A tryptophan set among arginines marks this site on the target, a DUF2493 domain-containing protein.

Target sequence: MRKGAQVSKIIIAGSRDIEYYDIERLIENAQANLGFSHISEVVSGCATGIDTLGIKWAEERNIPVKRFPADWERYGRVAGPMRNRQMAEYVGQSGYLVCVWDGKSRGTRNMIEEAKRVGIKRWIERI

Starting minibinder, 65 residues: QEEEEDDDADERRWFTDEEEELFRQLDGADFERAIRFAILLARADGRFSEDDFEEFMRFVRRLLQ

Co-folded model of the target and the binder:
Amino acid sequence: MRKGAQVSKIIIAGSRDIEYYDIERLIENAQANLGFSHISEVVSGCATGIDTLGIKWAEERNIPVKRFPADWERYGRVAGPMRNRQMAEYVGQSGYLVCVWDGKSRGTRNMIEEAKRVGIKRWIERI
Amino acid sequence: QEEEEDDDADERRWFTDEEEELFRQLDGADFERAIRFAILLARADGRFSEDDFEEFMRFVRRLLQ
């Protein structure tokens, strides 16, 4: 592991109908449990809820945001899963998923499964 | 909680459990093939029908056999 060159891309994802969540605390919990400290880039699917809160958190801190909006009109039911797989492959095995899940959202489940398939370490707060 | 009809929040726009299982089995090369096929199915107008989705899933099944 290279000292000072460690780059941590994180996906901040979760349920779409959450208006408020303490993203700062979510990130602190993820850092403590997964063992990363420097966040070089936040990766987002641009959905409502947790995705949007994560973007705002990153922008307030001048952390770069890489956006992956799904093209639902063009790709229909493939759009979301396609976008989520591309996100997982973009961050790669050295990336992290930081997630808030109500246990029901299929979109959040898909993101978790894509991260798992790649070997991305995951912190999931179940609400 | 408010029920909104955006695409990411619409549970019907996402894979069923069976579709998710098949999609998860695609490796990187097969995923790229599936994406190229989805692009071919999509028209210039961006209209991905239910029939197109059925064709996409049929293609995925062939890749996994």

That tryptophan, W72, meets a binder loop carrying D8 and W14, while the binder's three helices lie against target residues including Y75, V78, P81 and N110. All structures and binding outcomes here are calculated, and only experiments could confirm them. Each mutant is made from, and compared with, the best design so far.

## Mutant 1

What does R13M+W14H+A42L do to the starting binder?

Prediction: It underperforms badly in silico, with no reliable pose. Originally, R13 touches target W72, A42 touches target Y75, and W14 nestles among target W72, G80, P81, R106, G107 and N110. Shrinking that ring is a plausible cause, though not isolated.

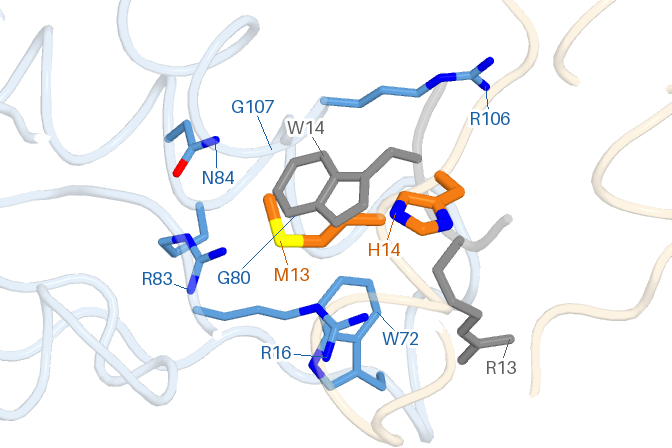
W14H+R13M near target W72, G80 and R106, with old side chains gray, new ones orange and target residues blue. The close-ups each come from a single predicted structure, whose polar contacts are dashed; the text counts only contacts that most of the models share.

## Mutant 2

How does R24L, in helix 1, fare?

Prediction: It outperforms the start in silico and is carried forward. A salt bridge to target E113 gives way to packing against E113 and E114, whose side-chain carbons may suit leucine.

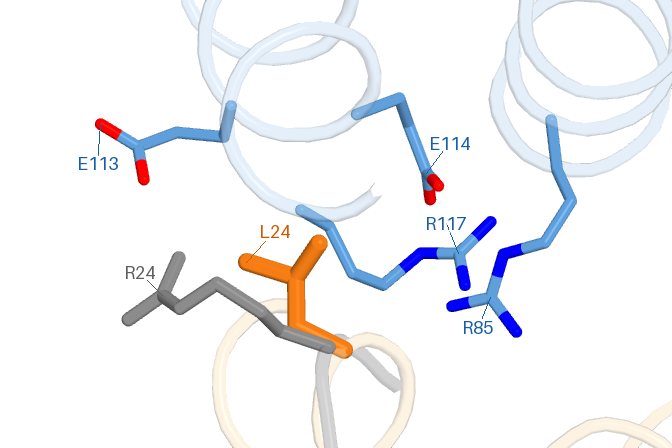
R24L beside target E113 and E114.

## Mutant 3

What follows from E2L+E3T+E4R, near the N-terminus?

Prediction: This mutant underperforms in silico. These positions at most graze target T48, before or after, so their contacts offer no explanation.

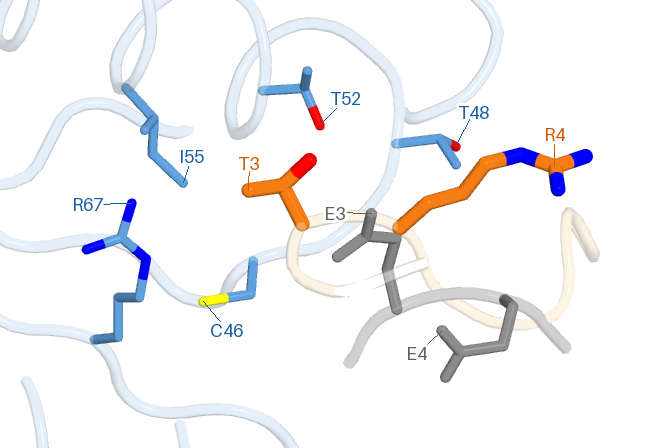
E3T+E4R near target T48, with the old binder overlaid on the new pose.

## Mutant 4

How does E5P+E20S+L26F compare?

Prediction: It underperforms heavily in silico, lacking a dependable pose. Previously, E5 brushes target W72, E20 bonds with target R109 and N110, and L26 makes a backbone hydrogen bond to target R85. The blame cannot be apportioned.

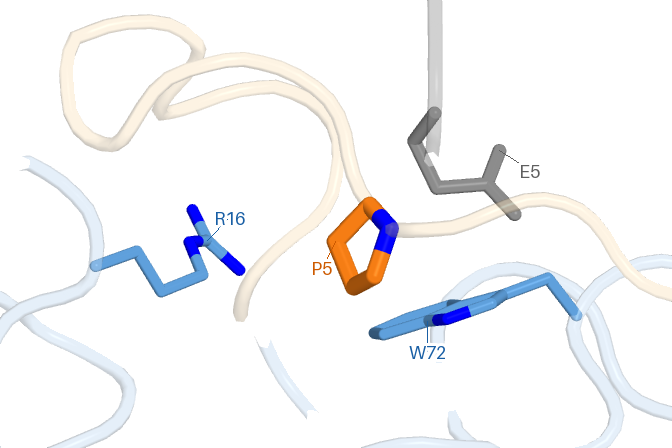
E5P near target R16 and W72.

## Mutant 5

What happens with the loop mutation A9D?

Prediction: In silico, it underperforms. Neither residue holds a steady target contact here, leaving the cause unclear.

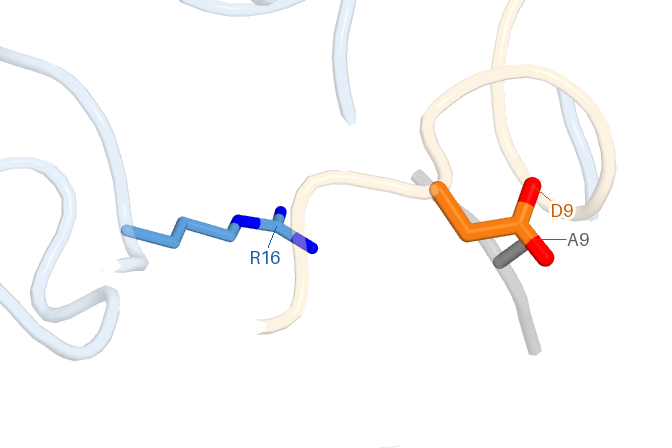
A9D near target R16.

## Mutant 6

Where does F15P+I39E+F48I land?

Prediction: It outperforms the best design so far in silico, and all three mutations stay. P15 keeps phenylalanine's contact with target P81, drops V78 and adds a backbone hydrogen bond to R106. E39, like isoleucine, rests on target Y75. I48 gives up target G76 but bonds backbone to backbone with R74. The backbone bonds may help, but no mutation earns individual credit.

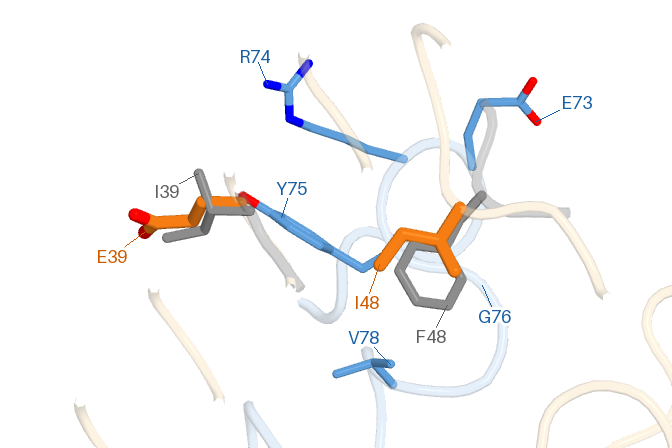
F48I+I39E beside target R74, Y75 and V78.

## Mutant 7

What does E20L do in helix 1?

Prediction: Leucine outperforms glutamate in silico and is retained. It trades a salt bridge to target R109 and a hydrogen bond to N110 for packing that spans P81 and N110. Covering the nonpolar proline ring probably outweighs those polar bonds.

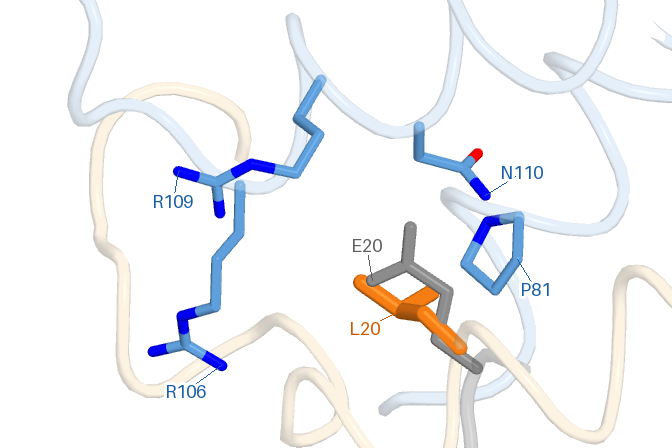
E20L among target P81, R109 and N110.

## Mutant 8

What is the effect of D8P, in the long loop?

Prediction: It roughly ties in silico, so D8 stays. Proline loses salt bridges to target R16 and R83, plus packing on R16, A47 and W72. Those contacts apparently add little net benefit.

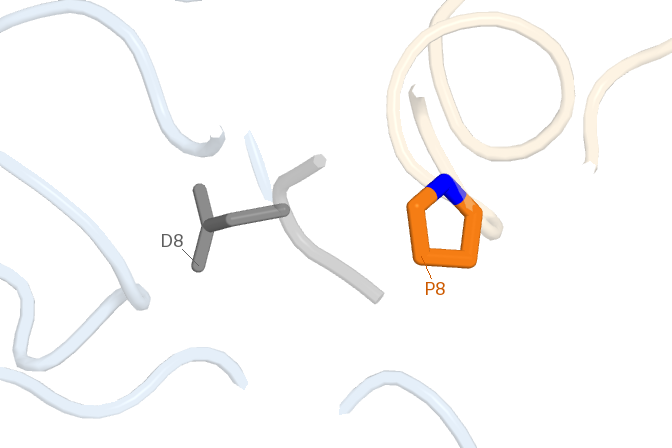
D8P, with the old binder overlaid on the new pose and no target residue near enough to draw.

## Mutant 9

How does L20H fare?

Prediction: Histidine underperforms leucine in silico. It hydrogen-bonds to target N110 and touches E113 but, like glutamate, misses P81. This again suggests that nonpolar packing matters more here.

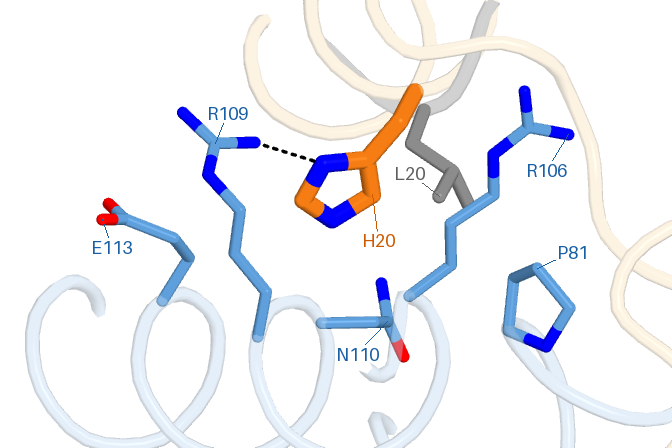
L20H among target P81, N110 and E113.

## Mutant 10

What comes of E50D, in helix 3?

Prediction: The designs are about level in silico, and E50 remains. Either acid forms a salt bridge with target R77, so the shorter reach seems sufficient.

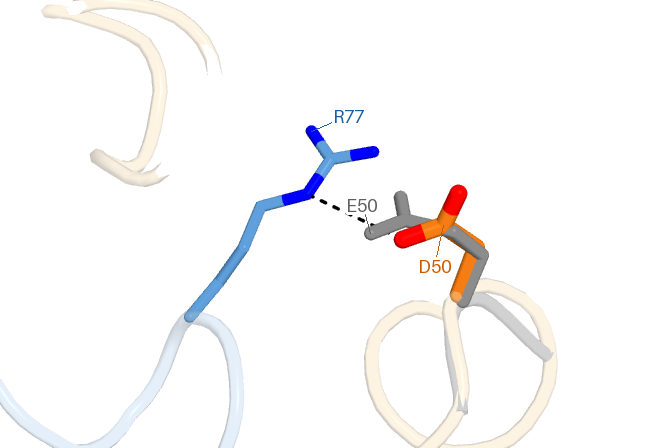
E50D beside target R77.

## Mutant 11

How does the binder respond to D27N+A38G+A42R?

Prediction: It underperforms by a wide margin in silico, and no convincing pose emerges. Beforehand, D27 skims target R85, A38 skims target Y75 and V78, and A42 sits against target R74 and Y75. Glycine could loosen helix 2 and arginine could repel target R74, but this mutant cannot separate the effects.

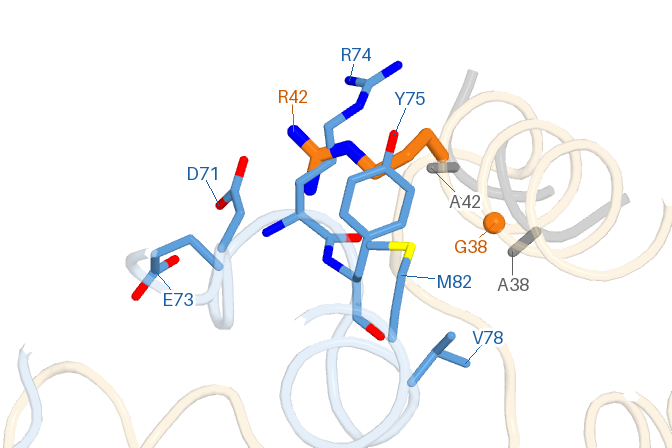
A42R+A38G near target R74, Y75 and V78, overlaid on the earlier pose.

## Mutant 12

What does P15E do, just before helix 1?

Prediction: It greatly underperforms in silico. Proline lies against target R77 and P81, with a backbone hydrogen bond to R106. Glutamate instead pairs with target R16 and touches G107 in a shifted pose. Proline's rigidity may hold this loop in place.

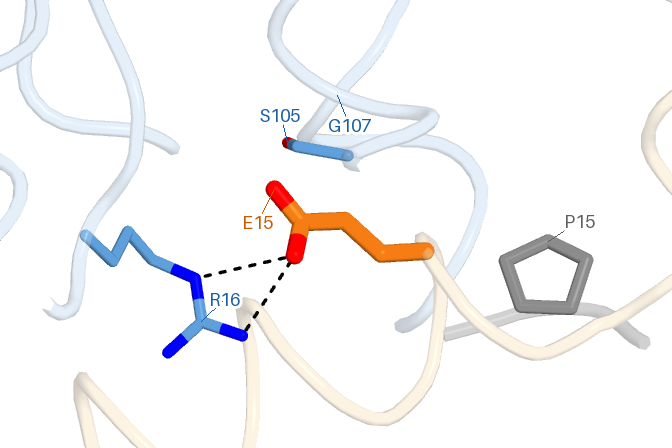
P15E near target R16, S105 and G107, with the old binder overlaid on the new pose.

## Mutant 13

And what about P15K?

Prediction: Lysine also underperforms severely in silico, with no trustworthy pose to replace proline's contacts. Since both charges fare poorly, losing a nonpolar ring against target P81, or the loop's shape, is the likelier cause.

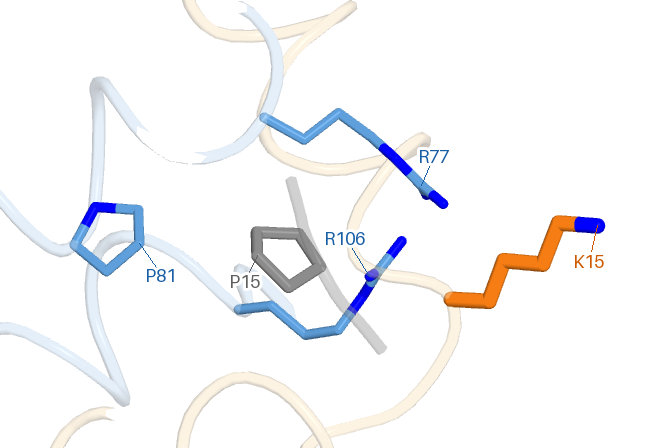
P15K near target R77, P81 and R106, overlaid on the earlier pose.

## Mutant 14

How does the loop mutation D7E compare?

Prediction: It performs much the same in silico and is not adopted. Aspartate's contact with target W72 disappears, evidently at little cost.

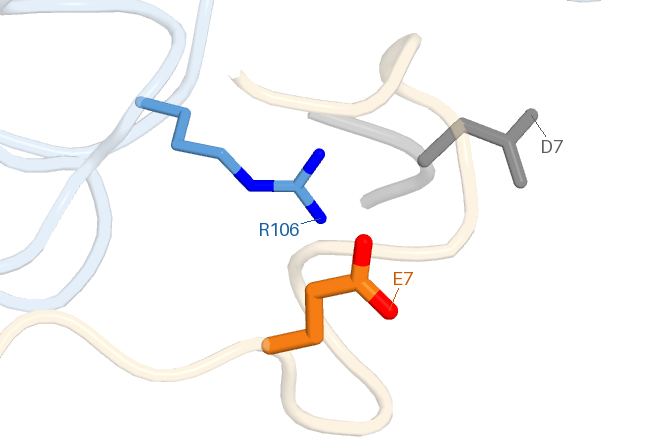
D7E with target R106, the old binder overlaid on the new pose.

## Mutant 15

What results from F23I, in helix 1?

Prediction: The result is a near draw in silico, leaving F23 in place. Isoleucine loses target M82 but keeps P81 and the backbone hydrogen bond to R85, so an aromatic ring appears optional.

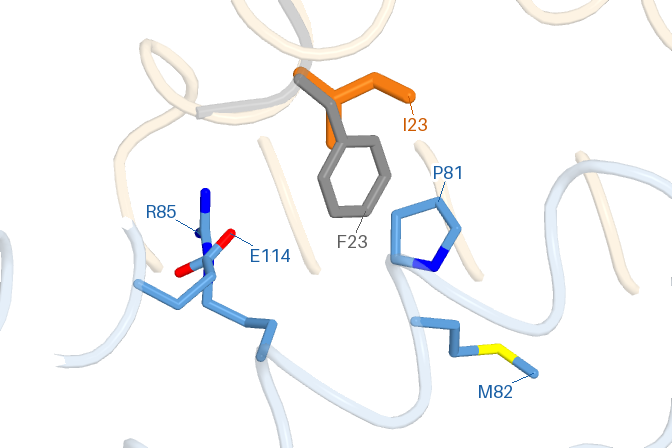
F23I beside target P81, M82 and R85.

## Mutant 16

What does D27N do alone?

Prediction: It underperforms drastically in silico, with no reliable pose. This loop aspartate only brushes target R85, so contacts do not explain the drop, although its charge or a role in loop shape might. D27N could account for mutant 11 by itself.

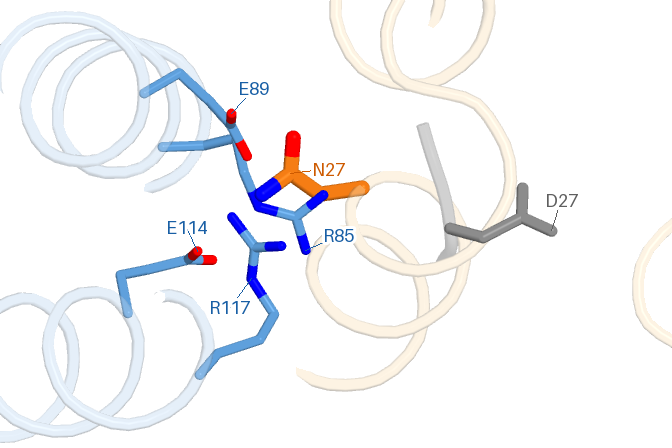
D27N near target R85, E89 and R117, overlaid on the earlier pose.

## Mutant 17

Where does E39Y, in helix 2, land?

Prediction: In silico, it underperforms sharply, and its placement becomes uncertain. Both isoleucine and glutamate fit against target Y75, so tyrosine may be too bulky.

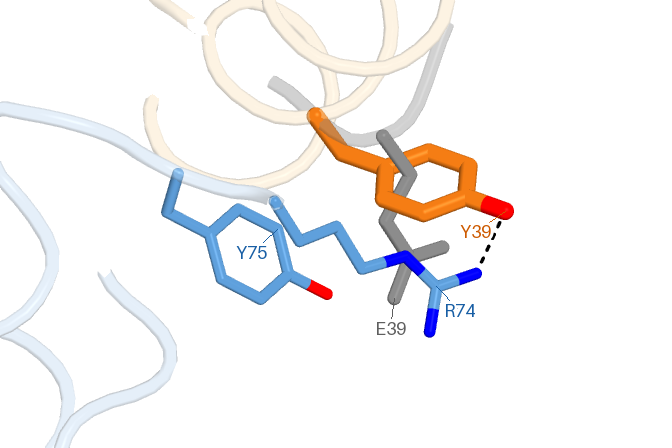
E39Y beside target R74 and Y75.

## Mutant 18

What happens with A9H+R12G+D17L?

Prediction: The combination strongly underperforms in silico, without a credible pose. Before mutation, A9 touches target R16, R12 grazes target R77 and R106, and D17 lies on target R106 while pairing with R109. Losing that salt bridge may contribute, but it is not tested separately.

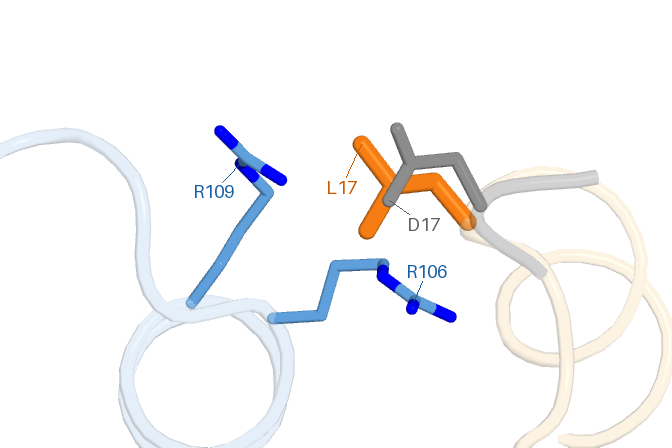
D17L near target R106 and R109, overlaid on the earlier pose.

## What this target wants

The best design overall is mutant 7, carrying F15P+E20L+R24L+I39E+F48I. It far outperforms the start in silico, with a confidently modelled interface.

Final sequence: QEEEEDDDADERRWPTDEELELFLQLDGADFERAIRFAELLARADGRISEDDFEEFMRFVRRLLQ

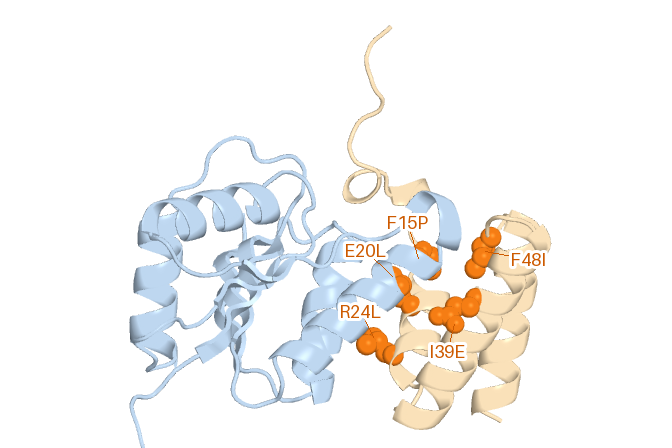
The final complex, with the target pale blue, the binder pale orange and the mutated side chains as orange spheres.

The predictions favor nonpolar binder side chains around target P81: tryptophan at 14, which also reaches target W72, proline at 15, leucine at 20, and phenylalanine or isoleucine at 23. Leucine at 24 extends the packing to target E113 and E114. Binder E39, A42 and I48 cover target Y75, though support for W14, A42 and I48 comes only from contacts and combined mutations.

Around this core, the favored design keeps aspartate at 27 and pairs acids at 17 and 50 with target R109 and R77, while positions 7 and 8 tolerate the single mutations tried. The predictions argue against charged residues at 15, glutamate or histidine at 20, aspartate at 9, asparagine at 27 and tyrosine at 39.